The surface covered by the binder lay across several strands of the target and the loops beside them, and it mixed exposed hydrophobic side chains with charged residues and accessible backbone groups. The target was the UPF0102 protein KJ859_02245 from the Patescibacteria group, and the starting design was a 91-residue minibinder that met it through helices 2 and 3.

Target sequence: MPNSKEIGEIGEEIARRYLEEKGYKILTKNFFKTANGLKIGEIDIVAQKQGVIIFFEVKTLSNGTRFAPESKINFQKQGKISKIAQIWLDENSVPQESLWQIDALAIVLDFCSRKARISHFQNI

Starting design: DKELISELDAAYAAFSKVEDKDSEEGIRLRGRVFELAQQIEIALFEKFEGDNEKRKAVFLAFSALNDAVANGAPSEEVYSFIRGAAELVAQ

Folding the sequences together gives this model.
């Protein structure tokens, strides 16, 4: 049984493939910033479609998966995604009037059937 | 369902009896509570299939719970939320 970190990595790969199949251009994966050696925030996927930049939060859920000690590490991610999104926009010299939004992908893994169900929530 | 509520109550009761919450046993029981929380969230997604607004609300509520836990929310408040969600599954 994969641990919660491995499950998250599986979910992010599934998210990437899903977005590419839906016509998104993947710009950045796992963008993060640190202050004093600590992560202040992270964006799982930055993508673009039809001139709009979309910052994705990917959440992966799995029935029957035992939480490993690394689960405590995931609870220490603290930054607001909007703050990190603005940093990404500035670093990539995106014009101020450009359209962007924050979306979520919820990925439910079923290891018995080896299937994934994907929910896309726009403008969170 | 009632089985998730029973498992959650048992796990939290056991967690509450541990004197050192940072012990191996405390960490294990807290992990069990969050394993059940994940199962409850999935069950709510299934219950609200076809109702994207309710499913979005579930997603956001559990995301807010994760943030609260990361910011040190008291364990009894965390448990109360999870139990309320489990009761919603059972309706």
């Amino acid at each position: 049984m994969p641990n919660s970190k491995e499950i998250g990595e599986i979910g992010e790969e599934i998210a990437r493939r899903y977005l590419e199949e839906k016509g998104y251009k993947i710009l950045t994966k796992n963008f993060f910033k640190t202050a004093n050696g600590l992560k202040i925030g992270e964006i799982d996927i930055v993508a673009q479609k039809q001139g709009v930049i979309i910052f994705f939060e990917v959440k992966t859920l799995s029935n029957g998966t035992r939480f490993a000690p690394e689960s405590k590490i995931n609870f220490q991610k603290q930054g607001k995604i909007s703050k990190i999104a603005q940093i990404w926009l500035d670093e990539n010299s995106v014009p101020q009037e450009s359209l962007w939004q924050i979306d979520a992908l919820a990925i439910v893994l079923d290891f018995c059937s080896r299937k994934a169900r994907i929910s896309h929530f726009q403008n969170i | 369902d009632k089985e998730l509520i029973s498992e959650l109550d048992a796990a939290y009761a056991a967690f509450s009896k541990v004197e050192d919450k940072d012990s191996e046993e405390g960490i294990r029981l807290r992990g069990r509570v969050f394993e059940l929380a994940q199962q409850i969230e999935i069950a709510l997604f299934e219950k609200f299939e076809g109702d994207n607004e309710k499913r979005k609300a579930v997603f956001l509520a559990f995301s807010a719970l994760n943030d609260a836990v990361a910011n040190g929310a008291p364990s009894e408040e965390v448990y109360s939320f999870i139990r309320g969600a489990a009761e919603l599954v059972a309706q």

Every structure and binding outcome described here was computed from a model of the interface rather than measured. Each mutant was made from, and compared with, the best design so far, termed the baseline. Mutations always refer to the binder.

## Mutant 1: F59->W

Binder F59, in helix 3, rested against target K59, A104, A106 and F121. Predicted binding under F59->W was greatly impaired. Tryptophan kept those partners and added target E57 and I124, but binder N52, K56 and L60 each lost an interaction. The larger ring probably fitted only at its neighbours' expense.

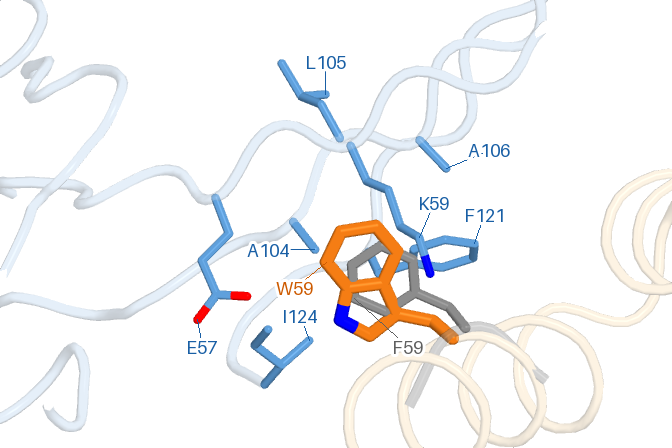
F59->W, with the old side chain in gray, the new one in orange and target residues, including K59, A104 and F121, in blue. These views use one predicted model apiece and draw its polar contacts as dashes; the text goes by what most predictions agree on, which may be fewer bonds.

## Mutant 2: Q38->T

In helix 2, binder Q38 touched target L61 and hydrogen-bonded to the backbone of S62. Owing to Q38->T, the modelled complex weakened. Threonine still met L61 but lost the hydrogen bond, probably for lack of reach, and contacts with target R66 and F75 lapsed elsewhere.

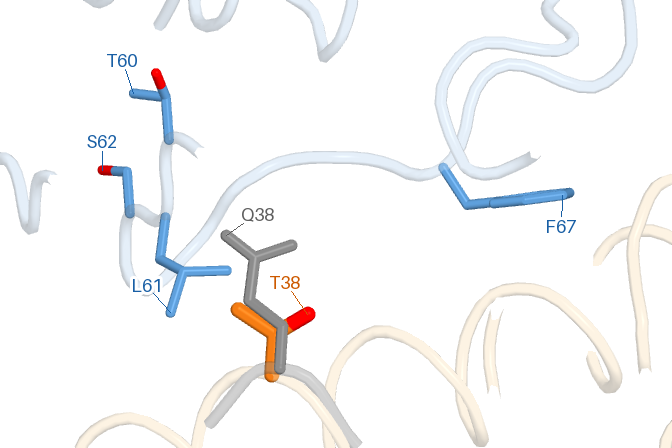
Q38->T beside target L61 and S62.

## Mutant 3: K56->S

Binder K56, in helix 3, lay against target F121 and I124 and bonded to the backbone of Q122. With K56->S, predicted affinity fell far below the baseline. The mutant could not be placed reliably, but serine presumably was too short to replace either the aliphatic stem or the amine of lysine.

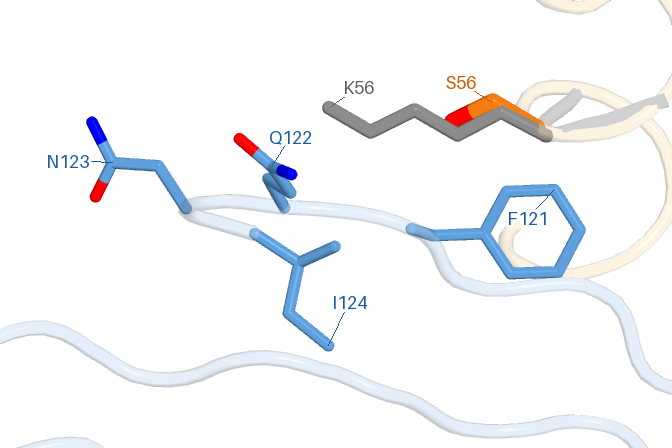
K56->S near target F121, Q122 and I124.

## Mutant 4: R28->Q

Binder R28, in helix 2, had no lasting contact with the target. Computed binding under R28->Q was preserved, and the mutation was not kept. Glutamine found no steady partner either, suggesting a peripheral position. Binder E35 lost its bond to the backbone of target F67, and binder L60 left target I124, at no evident cost.

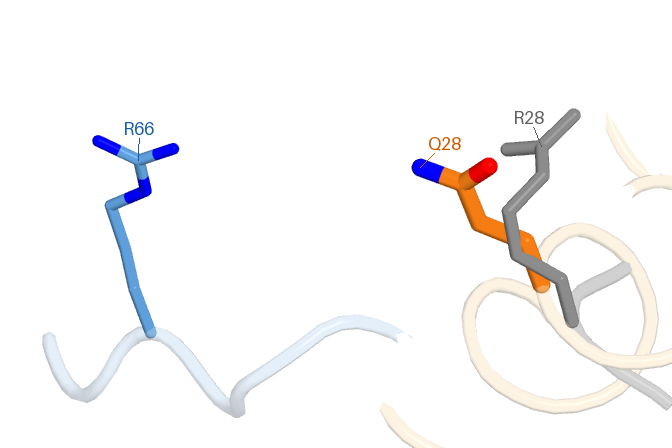
R28->Q shown with target R66.

## Mutant 5: L60->I

On helix 3, binder L60 touched target I124. After L60->I, the modelled complex held about as well as before, and the baseline was unchanged. The branched isoleucine made no persistent contact, which implied that the leucine contact contributed little.

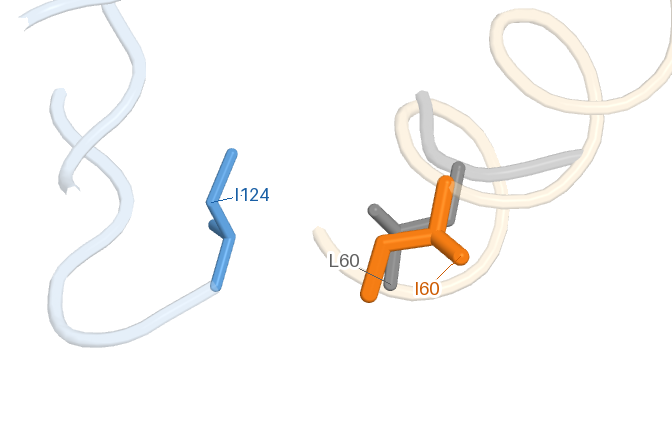
L60->I alongside target I124.

## Mutant 6: E41->D

Binder E41, in helix 2, formed a salt bridge with target K59 and leaned on L61. For the E41->D mutant, expected affinity decreased sharply. No dependable binding geometry emerged. Because aspartate keeps the charge but is one methylene shorter, the position probably required reach as well as charge.

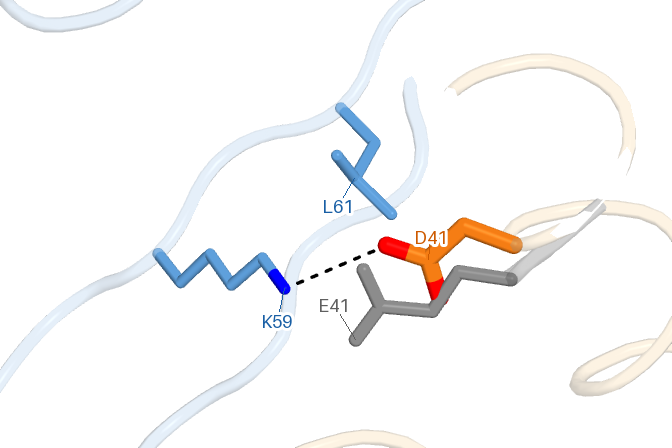
E41->D with target K59 and L61.

## Mutant 7: F34->W

The ring of binder F34, in helix 2, met target F75. Binding under F34->W was predicted to be about the same, so phenylalanine stayed. Tryptophan touched both I73 and F75 of the target, while binder E35 parted from target R66. This site apparently had room for a larger ring without rewarding it.

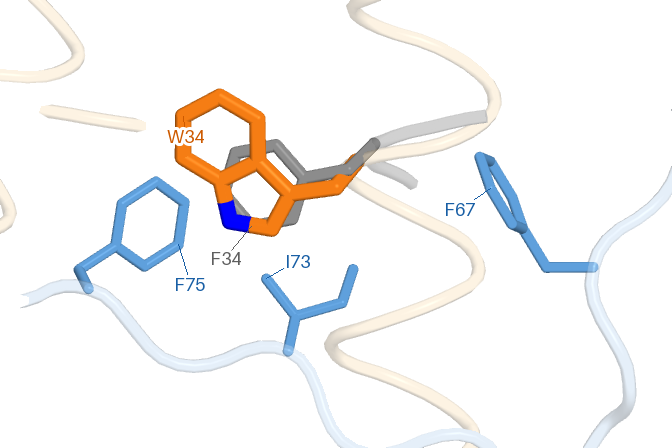
F34->W among target F67, I73 and F75.

## Mutant 8: R55->Y

Binder R55, in helix 3, hydrogen-bonded to target S119 and lay against F121. Owing to R55->Y, the computed complex weakened severely. Its arrangement was too uncertain to assign contacts. A rigid ring may have been unable to present its polar group to S119 as a flexible chain could.

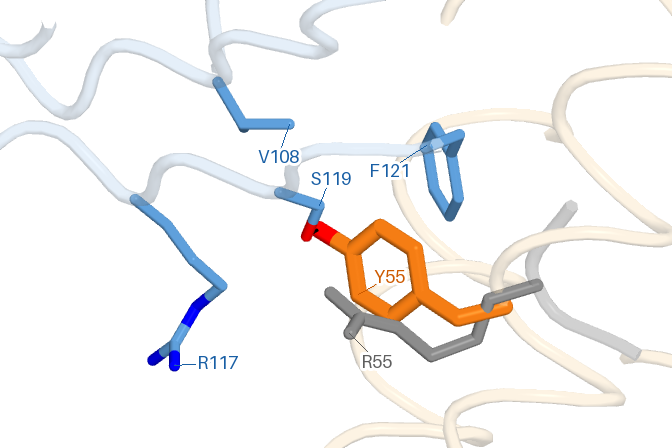
R55->Y near target R117, S119 and F121.

## Mutant 9: F59->Q

F59->Q removed the binder ring that covered target K59, A104, A106 and F121. Predicted affinity dropped far below the baseline. Modelling yielded no trustworthy placement, although a polar amide would plausibly be a poor match for two alanines, a phenylalanine and the stem of a lysine.

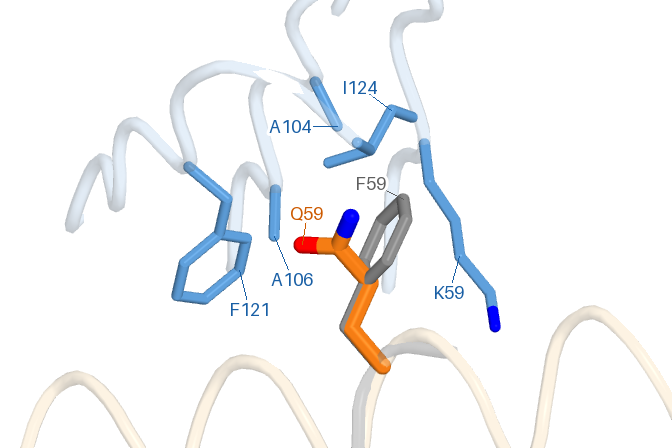
F59->Q laid onto the earlier design's pose, with target K59, A104, A106 and F121.

## Mutant 10: F59->H

F59->H offered a smaller, more polar ring to the same target patch around A104 and F121. Modelled binding was strongly impaired. Histidine retained target K59, A104 and F121 but not A106, and contacts with target R66 and I124 disappeared elsewhere. Aromatic character alone seemed insufficient on this largely nonpolar surface.

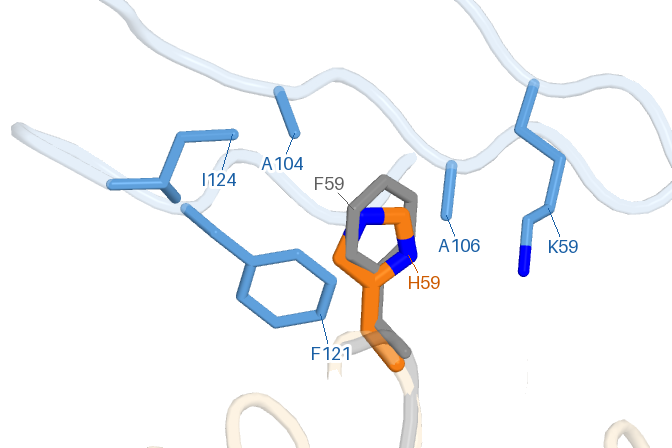
F59->H beside target K59, A104, A106 and F121.

## Mutant 11: Q38->K

Q38->K put a positive charge in place of the binder glutamine that engaged target L61 and the S62 backbone. As a result, the complex was predicted to weaken greatly. No reliable structure was obtained, but confining a charged amine against this loop may have been more costly than confining a neutral amide.

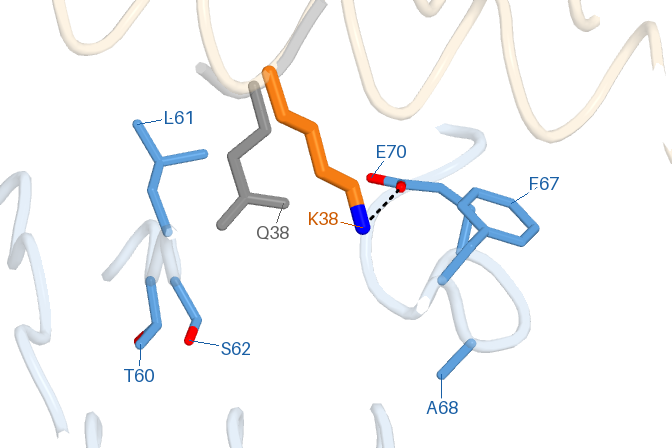
Q38->K with target L61, S62 and F67.

## Mutant 12: R55->Q

R55->Q replaced the binder arginine that contacted target S119 and F121 with a shorter, neutral residue. Predicted affinity increased, and this mutant became the baseline. Glutamine preserved both the hydrogen bond and the packing, while binder F59 lost touch with target A106. The contacts did not explain the gain, though removing a positive charge near target R117 may have helped.

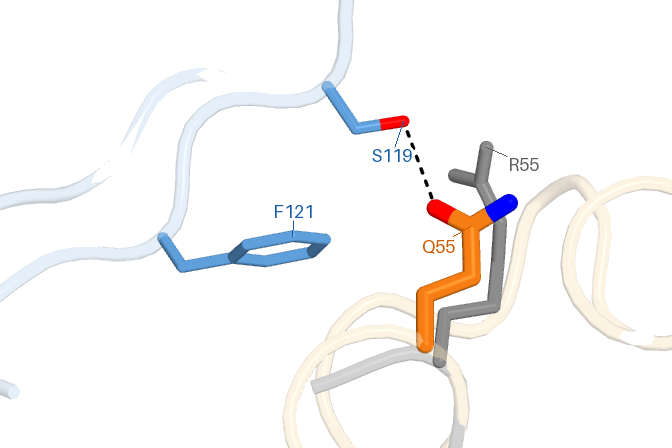
R55->Q next to target S119 and F121.

## Mutant 13: Q38->Y

Q38->Y introduced a ring where the binder's glutamine met target L61 and S62. Computed binding was severely impaired relative to the new baseline. Tyrosine kept both interactions and binder E46 gained a bond to target N63, but binder E35 and F59 lost target R66 and E57, respectively. The backbone hydrogen bond was evidently not enough, and the added bulk may have strained the fit.

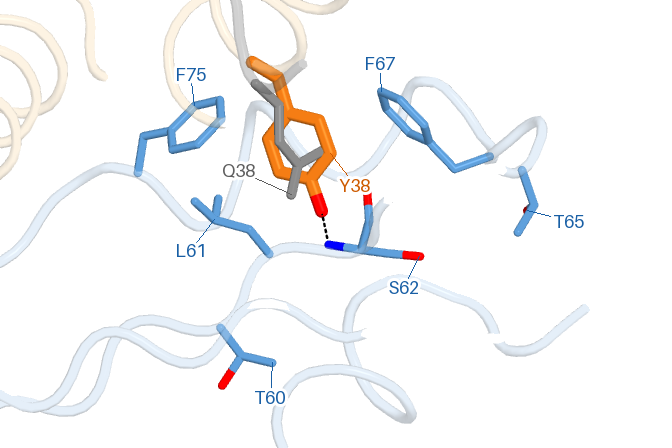
Q38->Y among target L61, S62, F67 and F75.

## Mutant 14: F59->M

In this baseline, binder F59 touched target E57, K59, A104 and F121. Owing to F59->M, the modelled complex weakened greatly. Methionine reached target A104, F121 and I124 but gave up E57 and K59. Taken with the tryptophan, glutamine and histidine mutants, this suggested a need for a flat, nonpolar ring of phenylalanine's size.

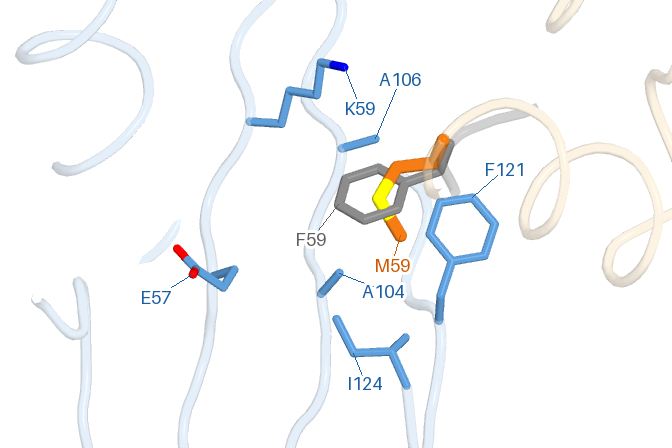
F59->M with target E57, K59, A104, F121 and I124.

## Mutant 15: D67->N

Binder D67, in helix 3, had no stable partner on the target. With D67->N, expected affinity rose above the baseline, and the mutation was carried forward with R55->Q. Asparagine hydrogen-bonded to the backbone of target F75 and nestled against F75 and K77, probably because its amide can donate a hydrogen bond whereas a carboxylate cannot. Elsewhere, binder I27, F34 and S63 gained target P69, F67 and K59, respectively, while binder E35, F59 and V69 each lost a contact.

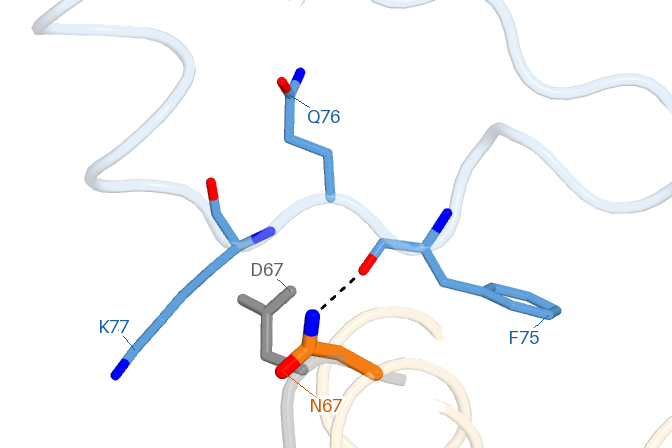
D67->N beside target F75, Q76 and K77.

## Mutant 16: F45->L

Binder F45, in helix 2, covered target L61, A106 and F121. Predicted binding under F45->L was preserved, and the baseline stood. Leucine only grazed those residues and target V108, yet it apparently supplied enough hydrophobic bulk to stand in for the ring.

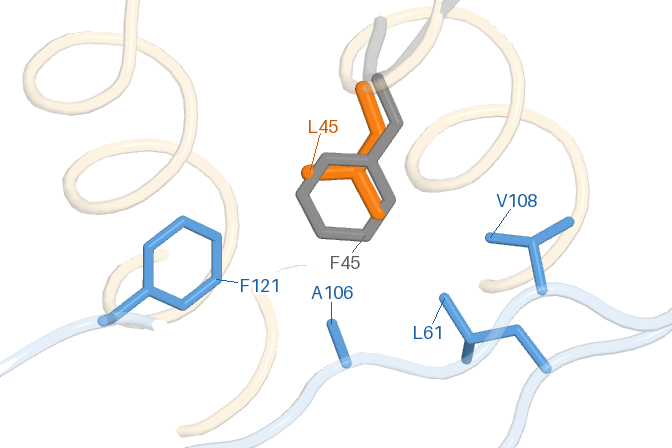
F45->L with target L61, A106, V108 and F121.

## Mutant 17: N52->S

In helix 3, binder N52 now bonded to the backbone of target H120 and touched F121. Through N52->S, the computed complex weakened. Serine lost that bond and merely brushed F121, and binder Q55 lost its bond to target S119. The longer asparagine probably helped hold this end of the helix against the strand.

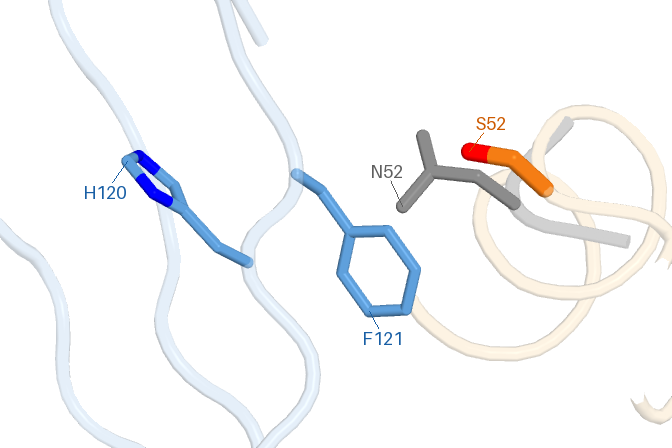
N52->S near target H120 and F121.

## Mutant 18: F45->V

F45->V placed a small, branched residue where the binder's ring met target L61, A106 and F121. Predicted affinity decreased steeply from the baseline. Valine made only glancing contact with target V108 and R117, and the binder shifted, trading contacts at target P69, F67 and F75 for others at E70, R66 and L61. Unlike leucine, valine seemed too short to keep helix 2 seated.

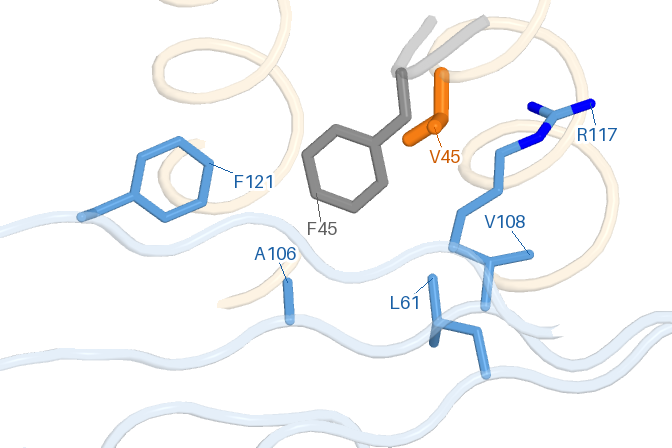
F45->V with target L61, A106, V108, R117 and F121.

## Mutant 19: N67->H

Binder N67 engaged the backbone of target F75 and rested on F75 and K77. Modelled binding under N67->H was greatly impaired. Histidine held no steady contact, and binder F34 lost target F75, although binder E35 bonded to the backbone of target F67. The ring probably could not reproduce the hydrogen-bonding geometry of the small amide.

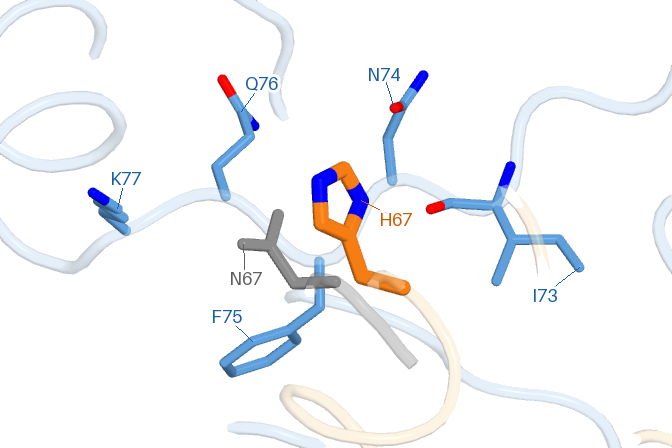
N67->H near target F75, Q76 and K77.

## The final design and the target's preferences

The best design carried R55->Q + D67->N and was predicted to bind far better than the starting design, with a confidently modelled interface.

Final design: DKELISELDAAYAAFSKVEDKDSEEGIRLRGRVFELAQQIEIALFEKFEGDNEKQKAVFLAFSALNNAVANGAPSEEVYSFIRGAAELVAQ

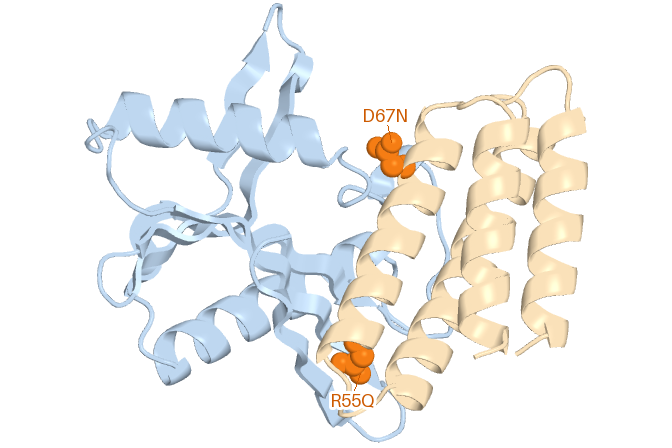
The whole final complex, with the target in pale blue, the binder in pale orange and the side chains from R55->Q + D67->N as orange spheres.

The predictions favored a hydrophobic centre laid over the target's strands. Binder position 59 called for phenylalanine against target K59, A104 and F121, since the larger, more polar and more flexible replacements all fared much worse. Binder position 45 accepted phenylalanine or leucine near target L61 and A106, but not valine.

Around this centre, they favored polar side chains of suitable reach. Binder Q38, N52, K56 and N67 bonded to the target backbone at S62, H120, Q122 and F75, respectively, while binder Q55 bonded to target S119 and binder E41 paired with target K59. Neutral amides were preferred to the original charges at binder positions 55 and 67, whereas the changes tried at 28, 34 and 60 made little difference. The predictions argued against shortening binder residues 38, 41, 52 or 56, against lysine at 38, and against rings at 38, 55 or 67.